# Mutational analysis of a minibinder against Immunity protein 50

The target was Immunity protein 50 from Actinokineospora, represented by a sequence that may cover only one domain of the protein.

Target sequence: MSTTQITAAEAAALLSARALPETRIHPSARNTQDHTFTFMGAFRIEATISTDDGVSALITAYAVGVRLFQYTVDQANPTMRAAGSIAGFKLAMEADLVSDPSRLVFEGEGCVPIEGCQQLHHVLPVD

Starting minibinder, 73 residues: DREYRDALGDFESINGIFQRFKARKKLKRADYIRLRNNFKELRDETDRQLGDRGADVVEKFNGAIREIARLLQ

Folding the sequences together gives this model.
Amino acid sequence: MSTTQITAAEAAALLSARALPETRIHPSARNTQDHTFTFMGAFRIEATISTDDGVSALITAYAVGVRLFQYTVDQANPTMRAAGSIAGFKLAMEADLVSDPSRLVFEGEGCVPIEGCQQLHHVLPVD
Amino acid sequence: DREYRDALGDFESINGIFQRFKARKKLKRADYIRLRNNFKELRDETDRQLGDRGADVVEKFNGAIREIARLLQ
């Protein structure tokens, strides 16, 4: 089982390690899919999925217009986690590239000021 | 202008929380202090991202900051 629910302690640790440098994948030009979804009205997640040479995806997460983190998953490194925060908006998110069928599974936790936290679960198909 | 729409949405999100909880009388002094800091942080980020293009949104943040300062008196 490649996917594990992020605990509150793991989310807190990831939030304290925020602002990681990103590895860019090449700008997409050919076999790519762009997805965007929102969460709690304050978080926006963008995924650029490339199938040029195996499946890879560049994932970028924003809170309130601010980029919190960015990472890449691919078949060699199919699970990545990151967290970030701004102004009381906090997001910790794991992305898993899974097969049969190929899809991206997102799990994590988001928090907004005062109102508290909700669990994130979202699945994007890879065609 | 995507950055502008995001900045306005940011204000509306945090101000919506502030106004709802204030109306229900569910904010303590520590919550007001925390919210004021949150408003300031977003204001500074909006100014950094947009500069003059975001001046009206920065002023919305400043309005909320002033309102909280008055409530903390």

The site on the target spanned strands and loops. It included the nonpolar residues V64, V66, I86, A87, F89, V112, P113 and I114, and the charged residues R44, E46 and E115.

All structures and effects on binding were computed by a predictive model, and none was measured. Each design added one binder mutation to the current lead, initially the starting sequence, and was compared with that lead.

## 1. E41->Q

The mutation E41->Q, in helix 2, was expected to hurt binding. It removed a negative charge while preserving the side chain's shape. Neither the starting binder nor this design could be placed reliably on the target, so no contact explained the loss.

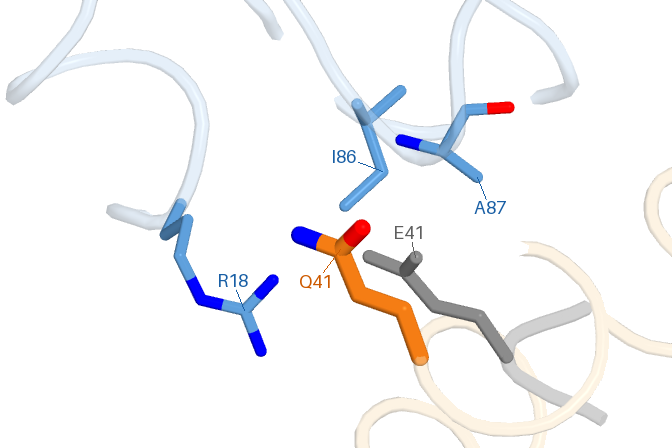
Binder mutation E41->Q, with the old side chain in gray, the new one in orange, and target residues R18, I86 and A87 in blue. Dashes in these pictures mark polar contacts in a single prediction; only those that persist from model to model count as bonds in the text.

## 2. D31->W

Also in helix 2, D31->W was predicted to hurt. A short acidic side chain became a bulky aromatic one, but the binding geometry remained too uncertain to show whether charge or size mattered.

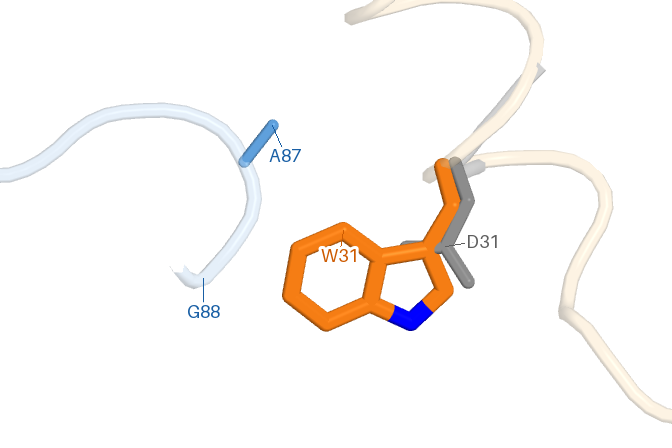
D31->W near target A87 and G88, with the old binder laid onto the new pose.

## 3. I14->W

In helix 1, I14->W was expected to hurt as well. Tryptophan kept the position hydrophobic while demanding more room, although without a dependable pose no clash could be identified.

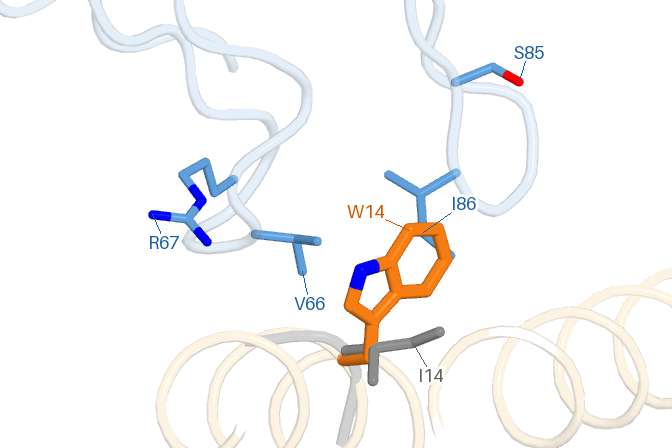
I14->W with target V66, R67, S85 and I86, the old binder superposed on the new pose.

## 4. D10->W

Predicted binding was essentially unchanged by D10->W in helix 1, and the mutation was not kept. Trading the carboxylate for a large ring left the binder's placement unresolved.

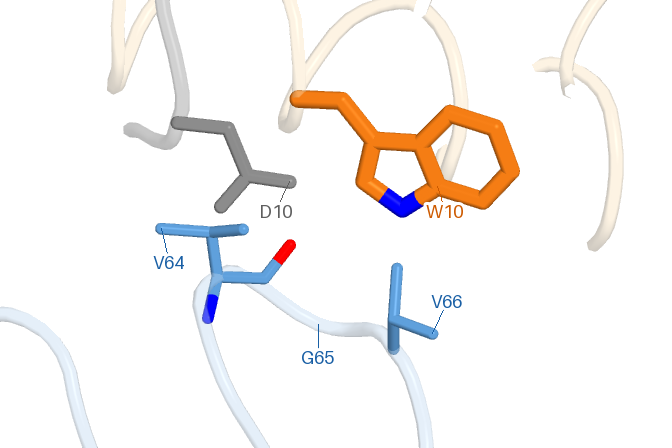
D10->W beside target V64, G65 and V66.

## 5. R34->G

The helix 2 mutation R34->G was expected to hurt. Glycine removes a long cationic side chain and tends to destabilize helices. Either could have contributed, but there were no reliable contacts to consult.

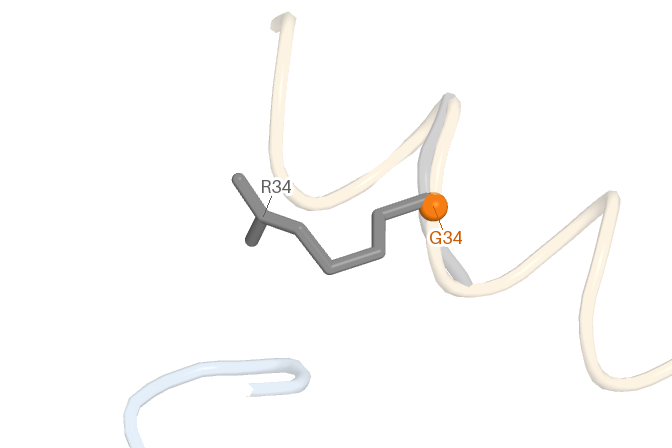
R34->G, with the old binder laid onto the new pose and no target residue near enough to draw.

## 6. L42->A

Shortening a helix 2 leucine through L42->A hurt predicted binding. Alanine suits a helix but offers much less nonpolar surface, so lost packing was a possible cause, though the uncertain poses could not confirm it.

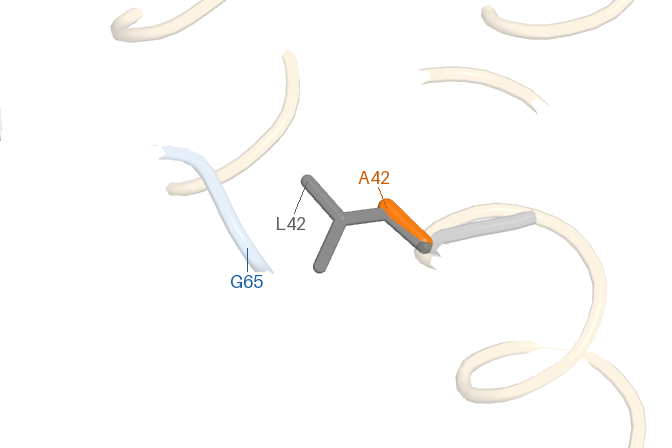
L42->A and target G65, with the old binder overlaid on the new pose.

## 7. D10->L

D10->L was expected neither to help nor to hurt. Whereas the aspartate had no assignable contacts, this design took a defined pose, with binder L10 resting against target V64 and F89. Leucine is chemically suited to those partners, yet the contacts brought no clear advantage, and the starting sequence remained the current lead.

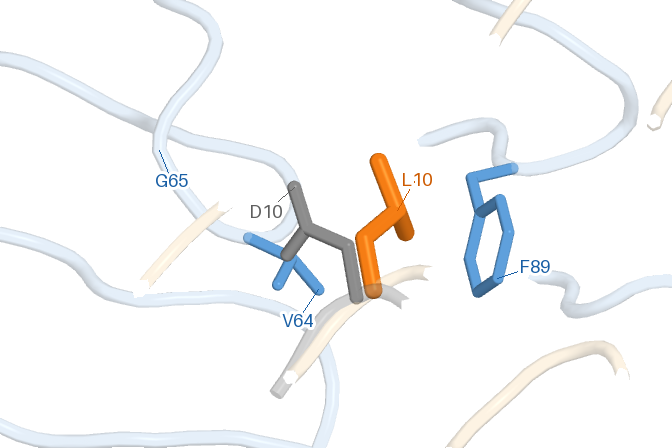
D10->L with target V64, G65 and F89.

## 8. N38->V

According to the prediction, N38->V in helix 2 would hurt. Valine lacks asparagine's hydrogen-bonding amide, but neither complex was defined well enough to reveal a lost partner.

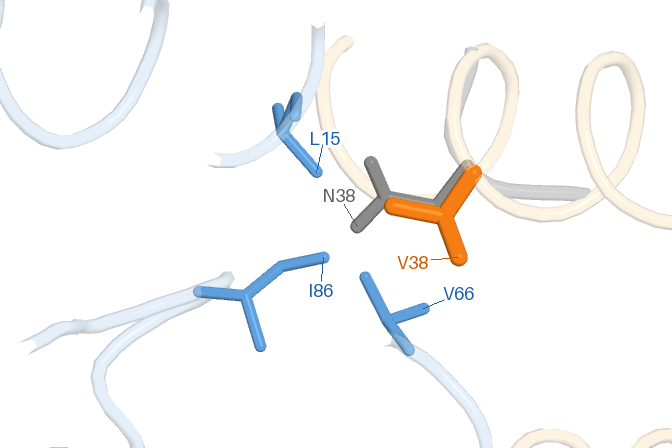
N38->V with target L15, V66 and I86, the old binder superposed on the new pose.

## 9. E41->M

E41->M was expected to hurt, again without interpretable contacts. Glutamine and methionine both approximate glutamate's length and both fared worse, which suggested that the charge at this helix 2 position was useful.

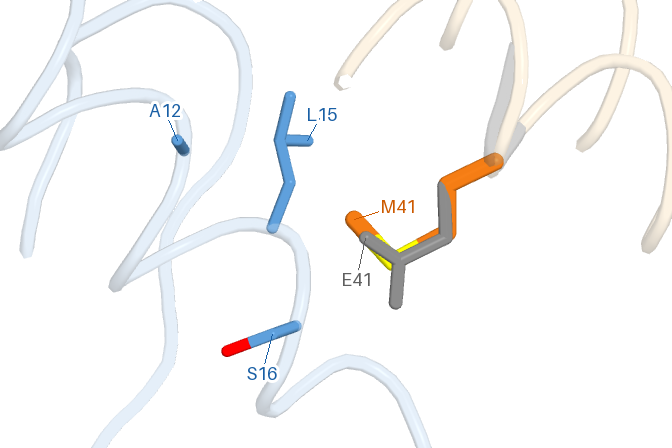
E41->M near target A12, L15 and S16, with the old binder laid onto the new pose.

## 10. L35->Q

Modelled binding was hurt by L35->Q in helix 2. A polar amide is generally a poor substitute where leucine is buried, but the binder's orientation was too doubtful to establish that explanation.

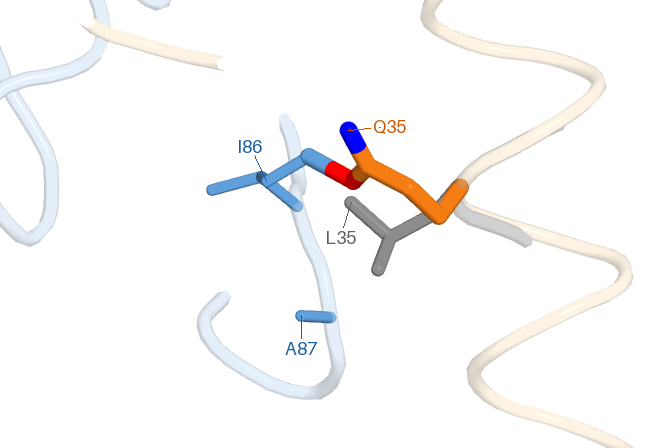
L35->Q with target I86 and A87, the old binder overlaid on the new pose.

## 11. L27->I

In a binder loop, L27->I was expected to hurt. The two side chains differ only in branching, so the position may have been sensitive to shape. No trustworthy contacts were available for either.

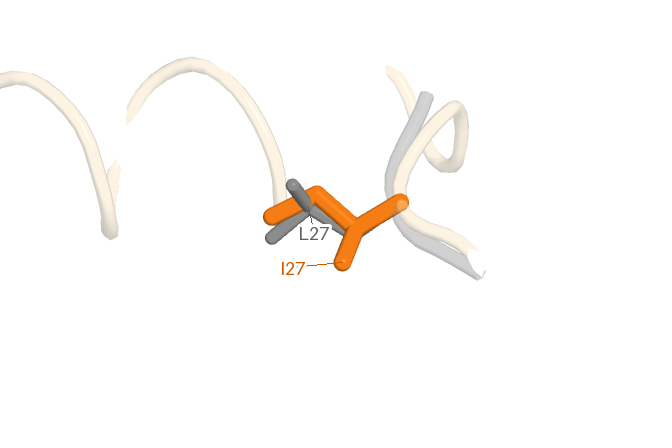
L27->I, with the old binder superposed on the new pose and no target residue within drawing range.

## 12. N38->M

N38->M was predicted to hurt, and the pose stayed ambiguous. Both a branched and a flexible nonpolar residue had now fared worse at this helix 2 position, hinting at a role for asparagine's polar group.

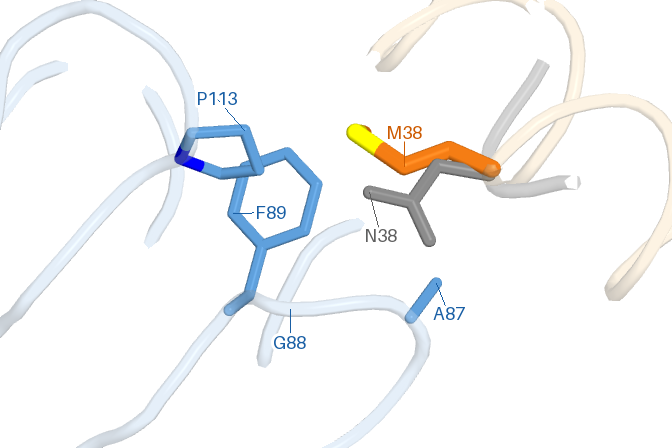
N38->M beside target A87, G88, F89 and P113.

## 13. L42->V

The expected effect of L42->V was to hurt binding, so the starting sequence was again retained. The unsettled poses gave no explanation. Taken with alanine, however, valine suggested that this helix 2 position benefited from leucine's greater reach.

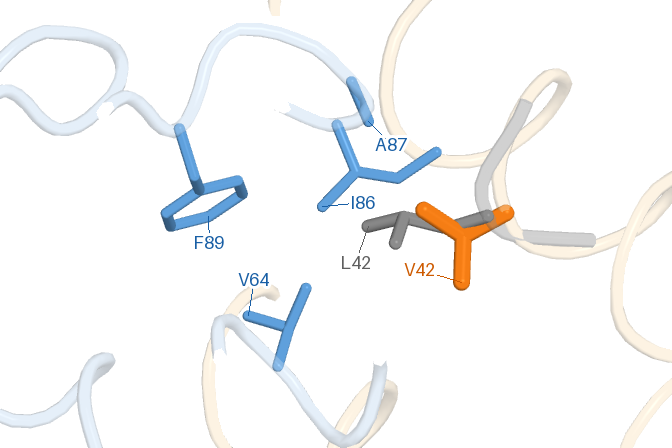
L42->V with target V64, I86, A87 and F89.

## 14. D10->A

D10->A was expected to help greatly, and this design became the current lead. The previously unplaced binder adopted a defined pose in which its A10 lay against target V64.

Removing a carboxylate probably eased the approach of helix 1 to this nonpolar surface, because burying an unpaired charge is costly. Charge removal alone was an insufficient explanation, since tryptophan and leucine had made little difference. Alanine's small size, perhaps aided by its preference for helices, plausibly allowed a closer fit.

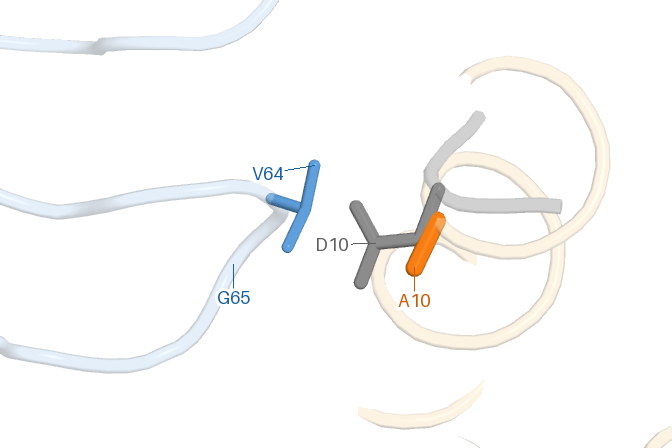
D10->A beside target V64 and G65.

## 15. F21->N

Added to the A10 design, F21->N in helix 1 was predicted to help and was carried forward. The phenylalanine had contacted target I114 and E115. Asparagine preserved the I114 contact and formed a hydrogen bond to E115, a carboxylate better matched by an amide than by an aromatic ring. Binder I17 also gained a contact with target F89, so some of the benefit may have come from adjusted packing along the helix.

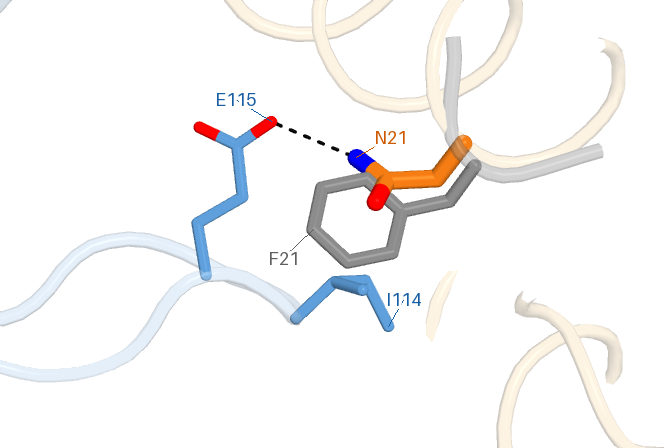
F21->N with target I114 and E115.

## 16. I14->L

No appreciable change in binding was expected from I14->L. Binder I14 had touched target F89, and leucine reached both F89 and P113. The added contact gave no evident benefit, and the current lead kept isoleucine. This helix 1 position appeared to accept either medium-sized aliphatic residue.

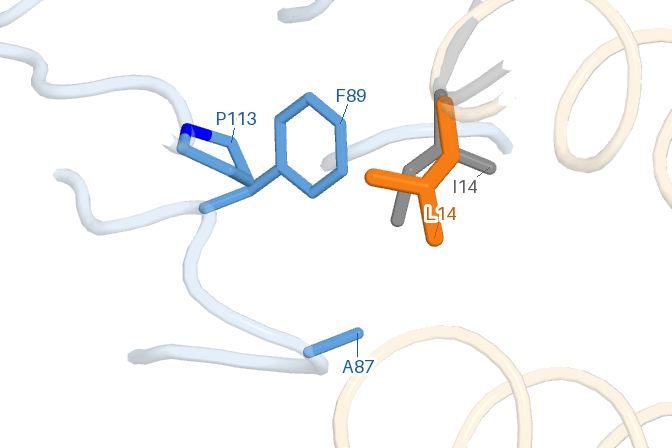
I14->L near target A87, F89 and P113.

## 17. S13->V

S13->V, in helix 1, was expected to help and was retained. Serine had only grazed target G41 and V64, whereas valine nestled against target V64 and F89. Replacing a small polar side chain with a branched hydrocarbon probably filled out the nonpolar face formed by binder A10, I14 and I17.

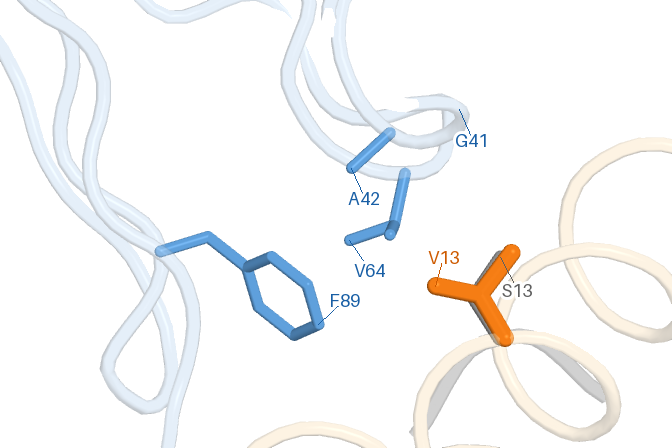
S13->V with target G41, A42, V64 and F89.

## The best design and the target's preferences

The best design carried D10->A + S13->V + F21->N. It had a confidently modelled interface and was predicted to bind far better than the starting sequence.

Final sequence: DREYRDALGAFEVINGIFQRNKARKKLKRADYIRLRNNFKELRDETDRQLGDRGADVVEKFNGAIREIARLLQ

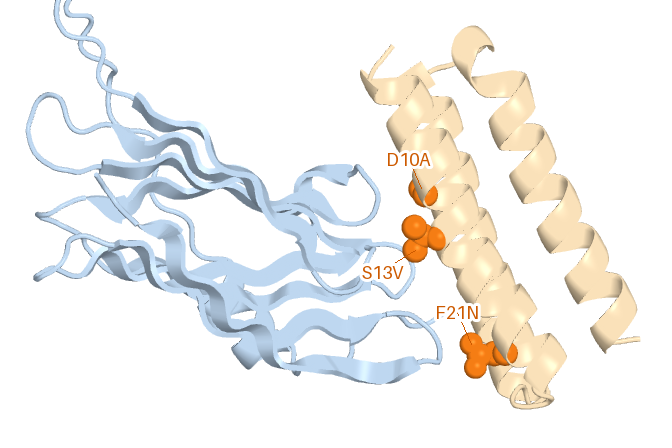
The whole final complex, with the target in pale blue, the binder in pale orange and the side chains that differ from the start as orange spheres.

The predictions favored a compact nonpolar face on binder helix 1. Position 10 was best served by alanine against target V64, position 13 by valine against V64 and F89, and position 14 by isoleucine or leucine against F89. Binder I17, which was not varied, extended this face across target F89 and V112 through E115.

Polar residues flanked that face. At binder position 21, an amide able to hydrogen-bond to target E115 was preferred over an aromatic ring. Binder R2, D6 and R20 formed modelled salt bridges with target E46, R44 and E115, respectively, although R2 also lay near the like-charged target R44. These pairings were not tested by mutation.

On the loop and helix 2, the predictions favored the original residue at every position tried. In the final complex, binder L27, D31 and L35 gathered around target I114, and binder R34 met target M1. Binder N38 and E41 hydrogen-bonded to the backbone of target A87, binder L42 covered target I86 and A87, and binder E45 lay against target V66 and I86. These contacts may explain the earlier losses, but those mutations were assessed only in a binder whose pose was uncertain.

With that reservation, the predictions argued against tryptophan at binder position 14 or 31, isoleucine at 27, glycine at 34, a polar residue at 35, nonpolar residues at 38, neutral residues at 41 and shorter side chains at 42. Their strongest preference was at position 10, where a small nonpolar residue was favored over both an acidic and a bulky one.